Biochemist: Which surface of the target does this antibody Fv cover? These are the starting sequences.

Target: MPSLLPSLVTSPTELVSTAERVSPAEQRVLEHLRQGLSNKAIAAVLVLSHRTVESHVSSLLAKTGCGNRSQLLLWALGER

Starting design: VH: QVQLQESGAEVMKPGASVKISCKATGYTSTNYFMEWMKQRPGGGLEYIGEIFLSNGKTYYNEKFKGKATFTADTSSNTAYMQLSSLTSEDSAVYYCARRFDGNYYWGQGTTLTVSS VL: DIELTQSPATLSVTPGDSVSLSCRASQSIGDDLHWYQQKSHEPPRLLIKYASERLSGIPSRFSGSGSGTDFTLSINSVETEDFGMYFCGQNLGDESTFGGGTKLEIK

Predicted starting complex, target first:
């Protein structure tokens, strides 16, 4: 599994080197994900179905090049 | 329980700016989006945009870019919306709203009247 | 941009009647359709989330159904407190959007 460390991109709005920009809907999920919420908790907080949150996480994985949710969390925390 | 308290009604002249506040109580975390909505008399709800209080990240509906500006004060758990270059089209009730724990919480609304 | 179209614009009924309000989405949104009630001079109140899940405290005469693009809010035996505006809304897209509303008024 590739590591987030070799591709330390810290500014999603200026330096998206690998993928499309994170959409506003995905950004809402990302902000809560970086707070440590589960997909179920995110769905409750955002009043979205669990399926919709899962779809947004899948899209975020594709856009950021992360291989799993744990890598996405690390990516999000480094993005500060 | 989460409660949102907006600032009071405003009567403004065209060309002026106004700043509406929304204070959240009953929940101490600032890790949430405060949303802003516009409702004209007899009309439906329009989403203006949102701000994530703890880090100040914003999203604006394209229709309101240049019109609305969001800020937040994390120490008081308060969000602000500034509306600039007011016209009669800005006369409406403005709501702050927040999704939390499977529910949607709304402020009481701030009535803005822009009269020439 | 996900458009929600509500119909009819107005329903005039007598207390005790049963009614159905329609909301159609411009694209499939699964079950991410929510229903709100708004009375005069009040903020909206969430009634039903995810097309069919009633919030705690909402009377059982309210029910929601549908998925994809076609959604219905049903009120079985309308009571006088039910008159007001009803909106559908969605949070799935980049921007929350709302239908134009259905006014439920006394005949």
């Amino acid at each position: 599994m590739p590591s987030l460390l070799p591709s330390l991109v810290t500014s999603p709005t200026e330096l998206v080197s690998t993928a499309e920009r994170v959409s506003p809907a995905e950004q809402r999920v990302l902000e809560h994900l970086r707070q440590g919420l589960s997909n179920k908790a995110i769905a409750a907080v955002l009043v979205l179905s669990h399926r919709t949150v899962e779809s947004h996480v899948s899209s975020l994985l594709a856009k950021t090049g992360c291989g799993n949710r744990s890598q996405l969390l690390l990516w999000a925390l480094g993005e500060r | 329980q989460v409660q949102l308290q907006e600032s009071g009604a405003e009567v403004m002249k065209p060309g002026a700016s106004v700043k509406i506040s929304c204070k959240a109580t009953g929940y101490t975390s600032t890790n949430y989006f405060m949303e802003w909505m516009k409702q004209r008399p007899g009309g439906g709800l329009e989403y203006i945009g949102e701000i994530f209080l703890s880090n100040g990240k914003t999203y604006y509906n394209e229709k309101f870019k240049g019109k609305a500006t969001f800020t937040a004060d994390t120490s008081s758990n308060t969000a602000y919306m500034q509306l600039s270059s007011l016209t009669s089209e800005d006369s409406a009730v403005y709501y702050c709203a927040r999704r939390f724990d499977g529910n949607y919480y709304w402020g009481q609304g701030t009535t803005l009247t822009v009269s020439s | 941009d996900i458009e929600l179209t509500q119909s009819p614009a107005t329903l005039s009924v007598t207390p005790g009647d049963s009614v159905s309000l329609s909301c159609r989405a411009s694209q499939s949104i699964g079950d991410d359709l929510h229903w709100y009630q708004q009375k005069s001079h009040e903020p909206p109140r969430l009634l039903i989330k995810y097309a069919s899940e009633r919030l705690s405290g909402i009377p059982s005469r309210f029910s929601g159904s549908g998925s994809g693009t076609d959604f219905t809010l049903s009120i079985n035996s309308v009571e006088t407190e039910d008159f007001g505006m009803y909106f559908c809304g969605q949070n799935l897209g980049d921007e929350s959007t709302f239908g134009g509303g259905t006014k439920l008024e006394i005949k």

Structural biologist: It covers neighbouring helices and adjoining loops of a helix-turn-helix transcriptional regulator from Synechococcales, a patch mixing charged and hydrophobic side chains with exposed backbone. All structures and binding effects here are predicted, not measured. H: and L: mark the antibody's heavy and light chains, and unprefixed residues are the target's. Numbering is sequential along each chain.

Biochemist: The starting design is our current lead, then. Does H:Y32F improve binding?

Structural biologist: No, predicted binding is far worse. This CDR-H1 tyrosine only grazes H32, yet with phenylalanine the antibody has no reliable placement. The missing hydroxyl may matter, but the contacts don't explain why.

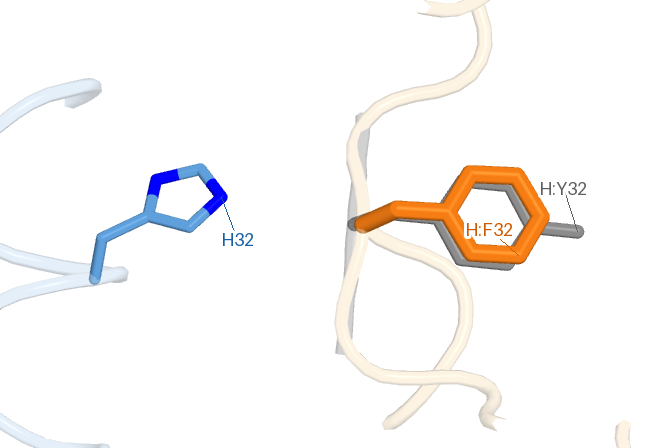
H:Y32F overlaid on the earlier pose near H32, with the old side chain gray, the new one orange and the target blue. Throughout, dashed lines are the polar contacts of just the one model drawn; the description keeps to bonds found in a majority of the models.

Biochemist: Does L:L92Q weaken or strengthen the association?

Structural biologist: It strengthens the predicted association and becomes the current lead. Leucine in CDR-L3 rests against T52; glutamine keeps that contact and adds a hydrogen bond, plausibly suiting threonine's hydroxyl better. Framework residue H:Y47 also gains a hydrogen bond to R28.

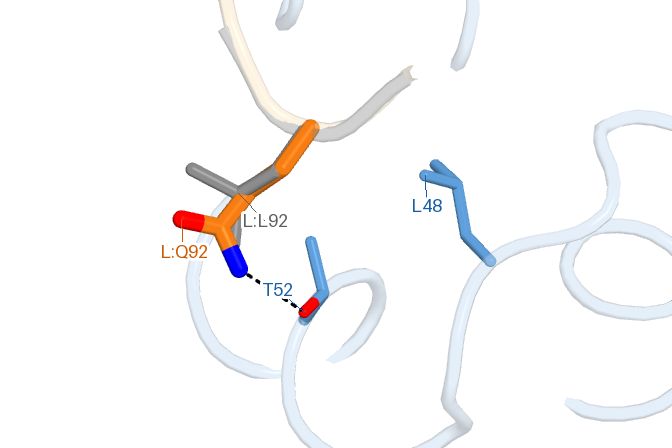
L:L92Q with L48 and T52.

Biochemist: What should H:F52P do to target engagement?

Structural biologist: Probably weaken it. The CDR-H2 phenylalanine lies against E31, whereas proline makes no lasting contact. H:N55 and H:K57 lose their polar links to E31, suggesting that proline distorts the loop, and H:Y47 loses its bond to R28. New light-chain bonds to H56 and S23 apparently don't compensate.

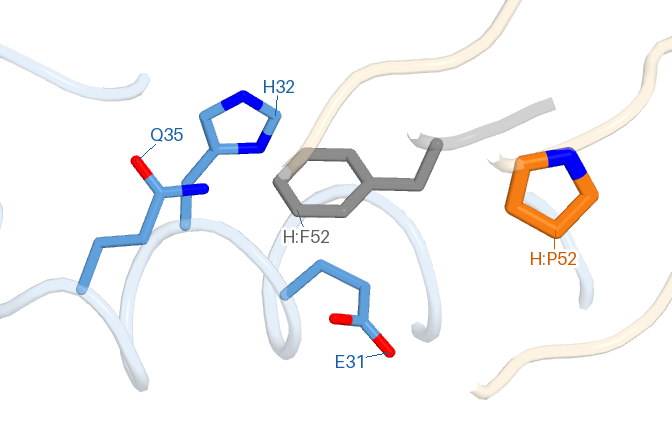
H:F52P with E31, H32 and Q35.

Biochemist: Is the variant combining H:F33M and L:D32P tighter or looser than the current lead?

Structural biologist: Looser, as modelled. In CDR-H1, methionine keeps phenylalanine's contact with R28 but trades E31 and H32 for L46. In CDR-L1, aspartate hydrogen-bonds to S49 and T52, while proline merely brushes V47 and L48. The bond from L:Q92 to T52 also goes. Either mutation, or both, could be responsible.

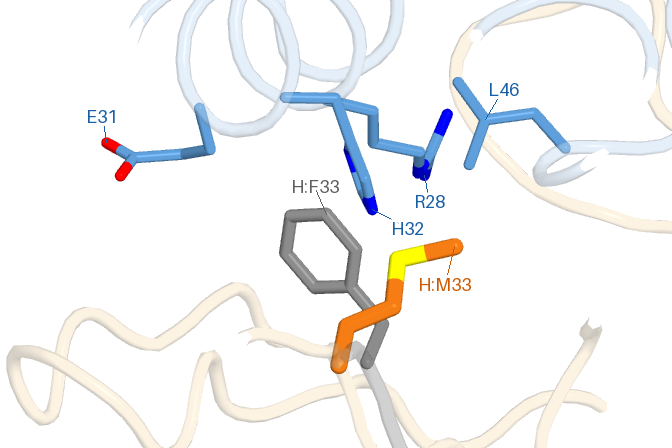
H:F33M with R28, E31, H32 and L46.

Biochemist: Will L:G93V let the antibody engage more strongly?

Structural biologist: No, it is expected to engage far less strongly. This CDR-L3 glycine hydrogen-bonds to R28 through its backbone, and the variant finds no convincing binding arrangement. Branched valine may crowd the loop or disfavor a backbone shape that glycine allows.

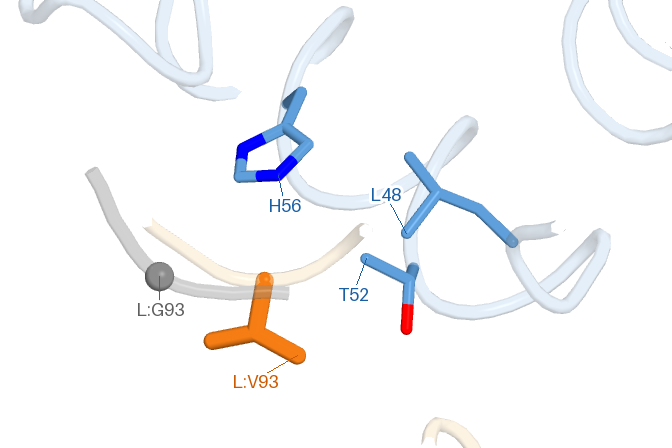
L:G93V overlaid on the earlier pose, with L48, T52 and H56.

Biochemist: Briefly, L:D94K and binding?

Structural biologist: It severely impairs predicted binding. The CDR-L3 aspartate touches P24 and hydrogen-bonds to the A25 backbone, while its own backbone bonds to R28. With lysine, the pose is uncertain. Aspartate suits the exposed amides at a helix's start, where a positive charge, also near R28, is probably unwelcome.

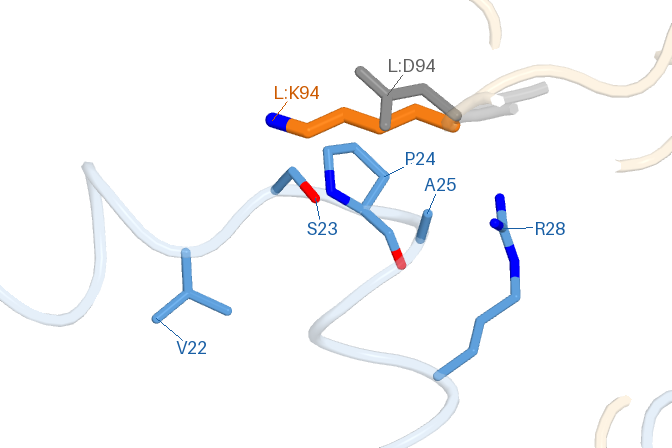
L:D94K overlaid on the earlier pose, with P24, A25 and R28.

Biochemist: Does H:Y104D improve binding?

Structural biologist: Yes, predicted binding improves, and this variant becomes the current lead. Neither residue at this CDR-H3 position steadily touches the target, so the effect is presumably indirect. L:N91 gains a hydrogen bond to the L46 backbone as H:R99 loses one, and L:D32 stops resting against S49. H:R99 also no longer sits near R28, which may ease repulsion.

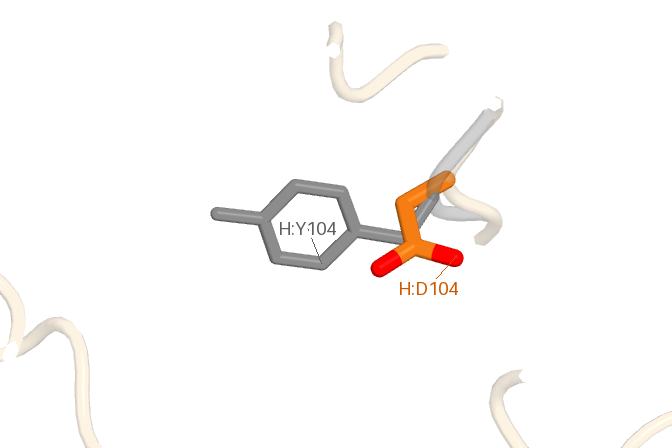
Close-up of H:Y104D.

Biochemist: Does L:S96W weaken or strengthen the association?

Structural biologist: Neither, by prediction, so serine stays. This CDR-L3 position makes no persistent target contact before or after, so the added bulk seems to find no partner.

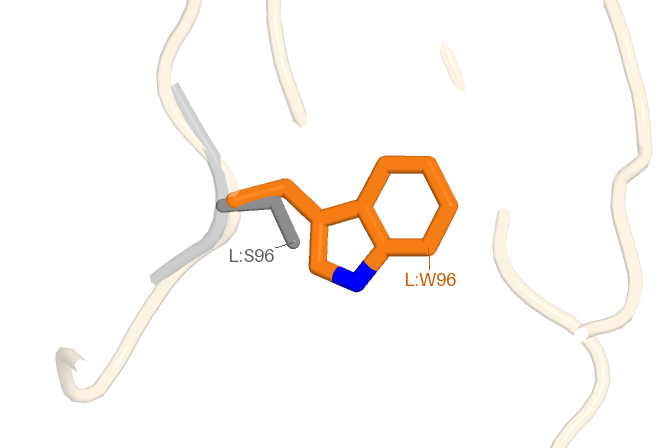
Close-up of L:S96W.

Biochemist: What consequence do you expect from H:G102A?

Structural biologist: Probably much weaker engagement. The CDR-H3 glycine forms a backbone-to-backbone hydrogen bond with A44, which alanine loses. H:R99 also leaves L46, and L:D32 loses a bond to S49. Even a methyl group may prevent this close backbone approach.

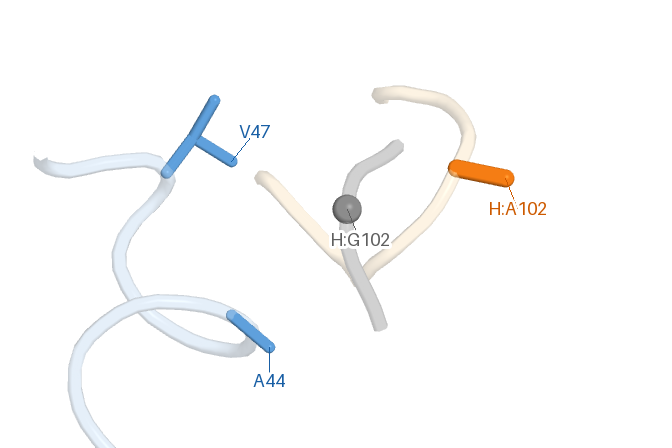
H:G102A with A44 and V47.

Biochemist: Against the current lead, is H:R99V tighter or looser?

Structural biologist: Far looser in the prediction. This CDR-H3 arginine lies against L46 and V47, and valine leaves no dependable pose. Although valine is hydrophobic, it probably lacks the reach of arginine's long side chain.

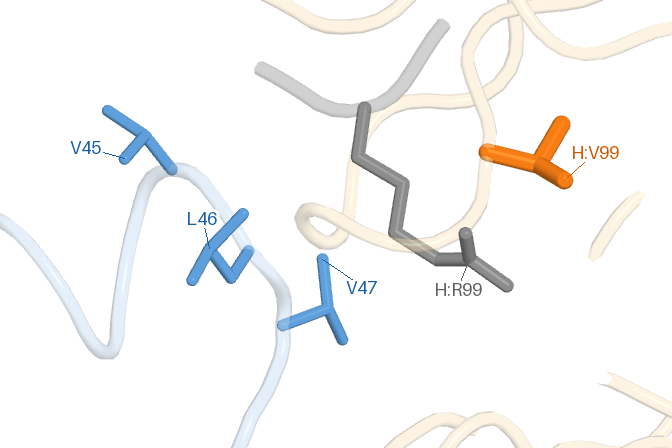
H:R99V overlaid on the earlier pose, with V45, L46 and V47.

Biochemist: Will L:Y50W make the antibody engage more strongly?

Structural biologist: No, computed engagement is about the same, so tyrosine stays. Either ring in CDR-L2 covers V47 and L48. Tryptophan loses tyrosine's hydrogen bond to the L48 backbone, and L:D32 loses one to S49, suggesting that aromatic packing matters most at this position.

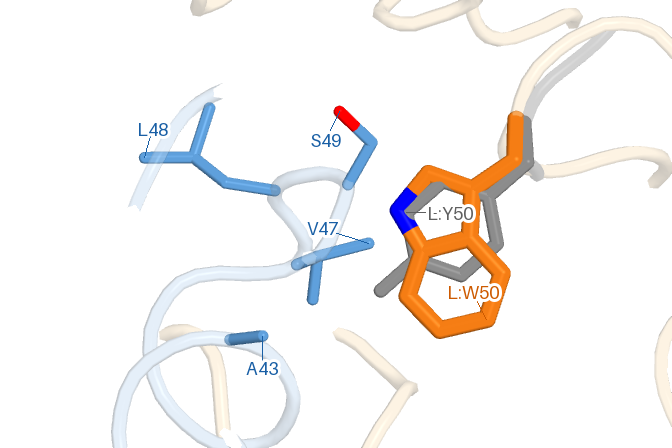
L:Y50W with A43, V47, L48 and S49.

Biochemist: Does H:E50K improve binding?

Structural biologist: No, it makes predicted binding much worse. The CDR-H2 glutamate sits against R28 in a salt bridge, and the lysine variant cannot be placed with confidence. Reversing the charge likely turns attraction into repulsion.

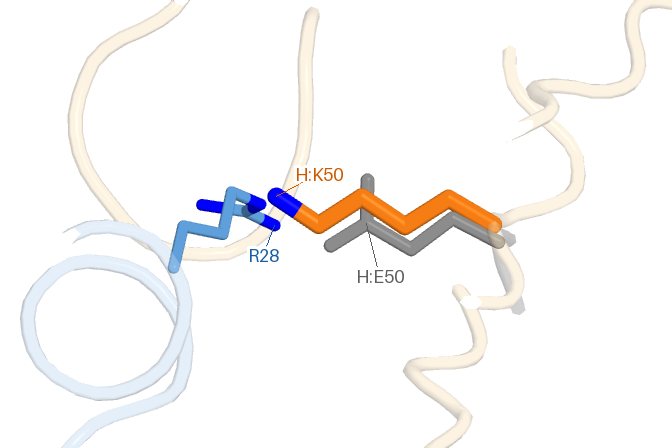
H:E50K overlaid on the earlier pose, with R28.

Biochemist: Do L:I29V and L:E95A together weaken or strengthen the association?

Structural biologist: They strengthen the modelled association, and both enter the current lead. Neither isoleucine nor valine at the CDR-L1 position holds a target contact. In CDR-L3, glutamate skims R28, while alanine has no steady partner. Elsewhere, H:F33 gains packing against L46, and H:K57 against E31. The interface may settle differently, but neither mutation can be credited alone.

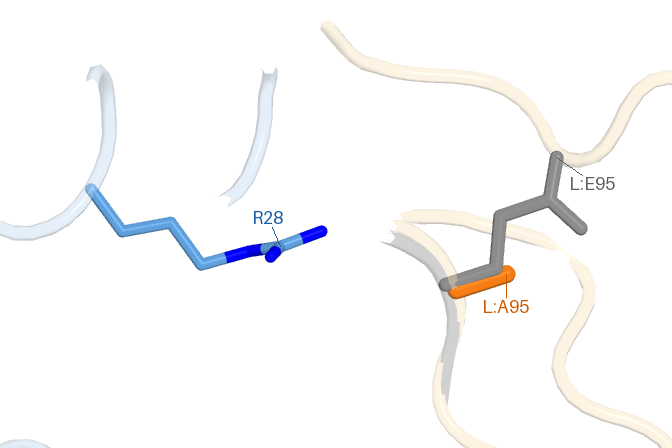
L:E95A with R28.

Biochemist: What do you predict for engagement with L:N91G?

Structural biologist: Probably a large loss. The CDR-L3 asparagine hydrogen-bonds to the backbone of L46 and V47; with glycine, no trustworthy pose emerges. Removing the side-chain amide likely removes an anchor and may loosen the loop.

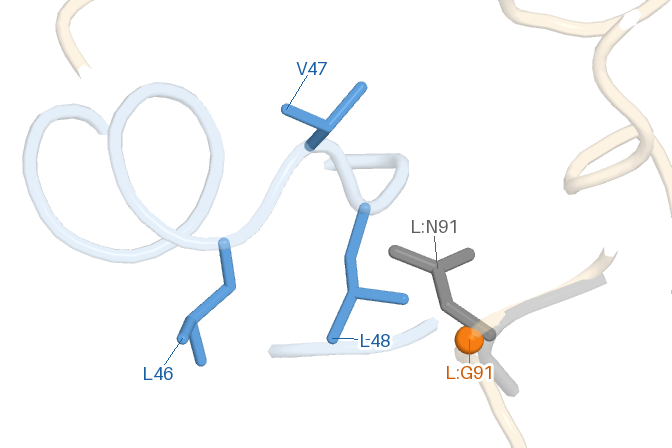
L:N91G with L46, V47 and L48.

Biochemist: Is H:K57N tighter or looser than the current lead?

Structural biologist: Neither; predicted affinity is about equal, so lysine stays. In CDR-H2, lysine touches E31 and forms a salt bridge with it, but lies near positive R34. Asparagine hydrogen-bonds to E31 without that repulsion, so loss and relief may cancel.

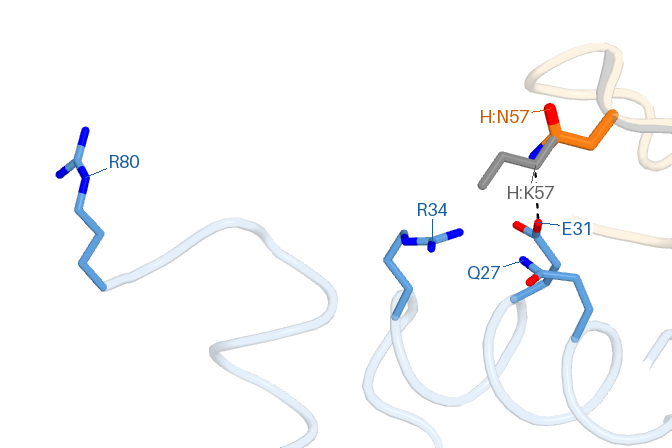
H:K57N with Q27, E31, R34 and R80.

Biochemist: In short, how does L:D32R affect binding?

Structural biologist: It greatly impairs computed binding. The CDR-L1 aspartate nestles against L48 and hydrogen-bonds to T52 and to both the backbone and side chain of S49. Arginine yields no well-defined pose. It is long and donates hydrogen bonds, where this site seems to favor a compact acceptor.

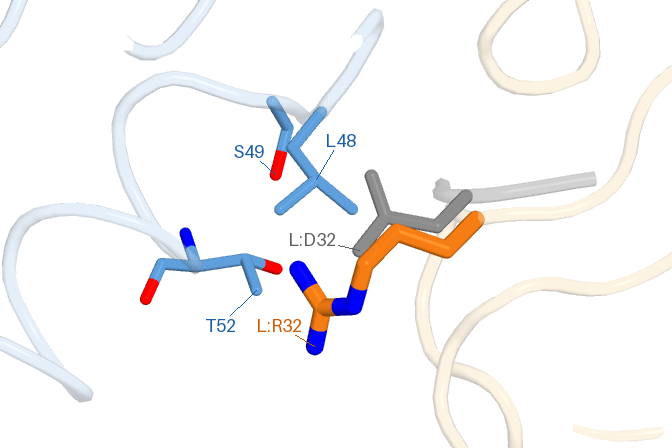
L:D32R overlaid on the earlier pose, with L48, S49 and T52.

Biochemist: Which design comes out best overall?

Structural biologist: The one carrying H:Y104D, L:I29V, L:L92Q and L:E95A, which is predicted to bind far better than the start, with a confidently modelled interface.

Final design: VH: QVQLQESGAEVMKPGASVKISCKATGYTSTNYFMEWMKQRPGGGLEYIGEIFLSNGKTYYNEKFKGKATFTADTSSNTAYMQLSSLTSEDSAVYYCARRFDGNDYWGQGTTLTVSS VL: DIELTQSPATLSVTPGDSVSLSCRASQSVGDDLHWYQQKSHEPPRLLIKYASERLSGIPSRFSGSGSGTDFTLSINSVETEDFGMYFCGQNQGDASTFGGGTKLEIK

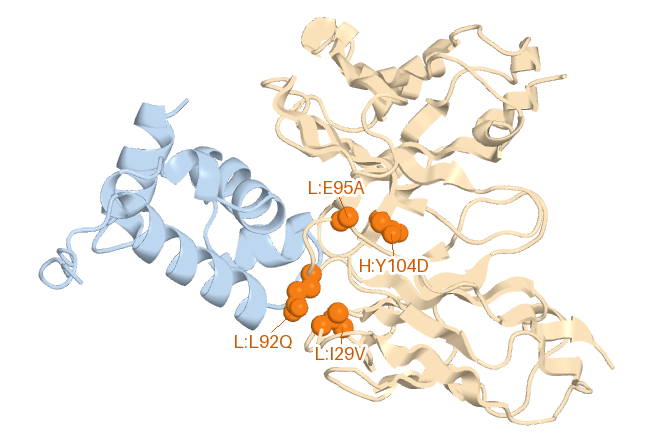
The final complex, with the target pale blue, the binder pale orange and side chains that differ from the start as orange spheres.

Biochemist: So what does this target want from a binder?

Structural biologist: Along the helix bearing R28, the predictions favor an acid at H:E50 for the salt bridge, glycine at L:G93 and aspartate at L:D94 for backbone bonds, and probably aromatic packing from H:F33 and H:F52. Opposite E31, H:K57 can be lysine or asparagine.

From A44 to T52, they favor partners for exposed backbone: glycine at H:G102, an amide at L:N91 and a short acceptor at L:D32. The hydrophobic side chains there suit a long neighbour at H:R99 and either tyrosine or tryptophan at L:Y50. Glutamine is preferred to leucine at L:92, although its T52 contact does not persist in the final model.

The predictions argue against reversing the charge of the contacting acids, enlarging those glycines, shortening H:R99 or L:N91, putting proline at H:F52, or removing the hydroxyl of H:Y32. They favor keeping these positions intact and varying residues at the edge of the interface or just behind it.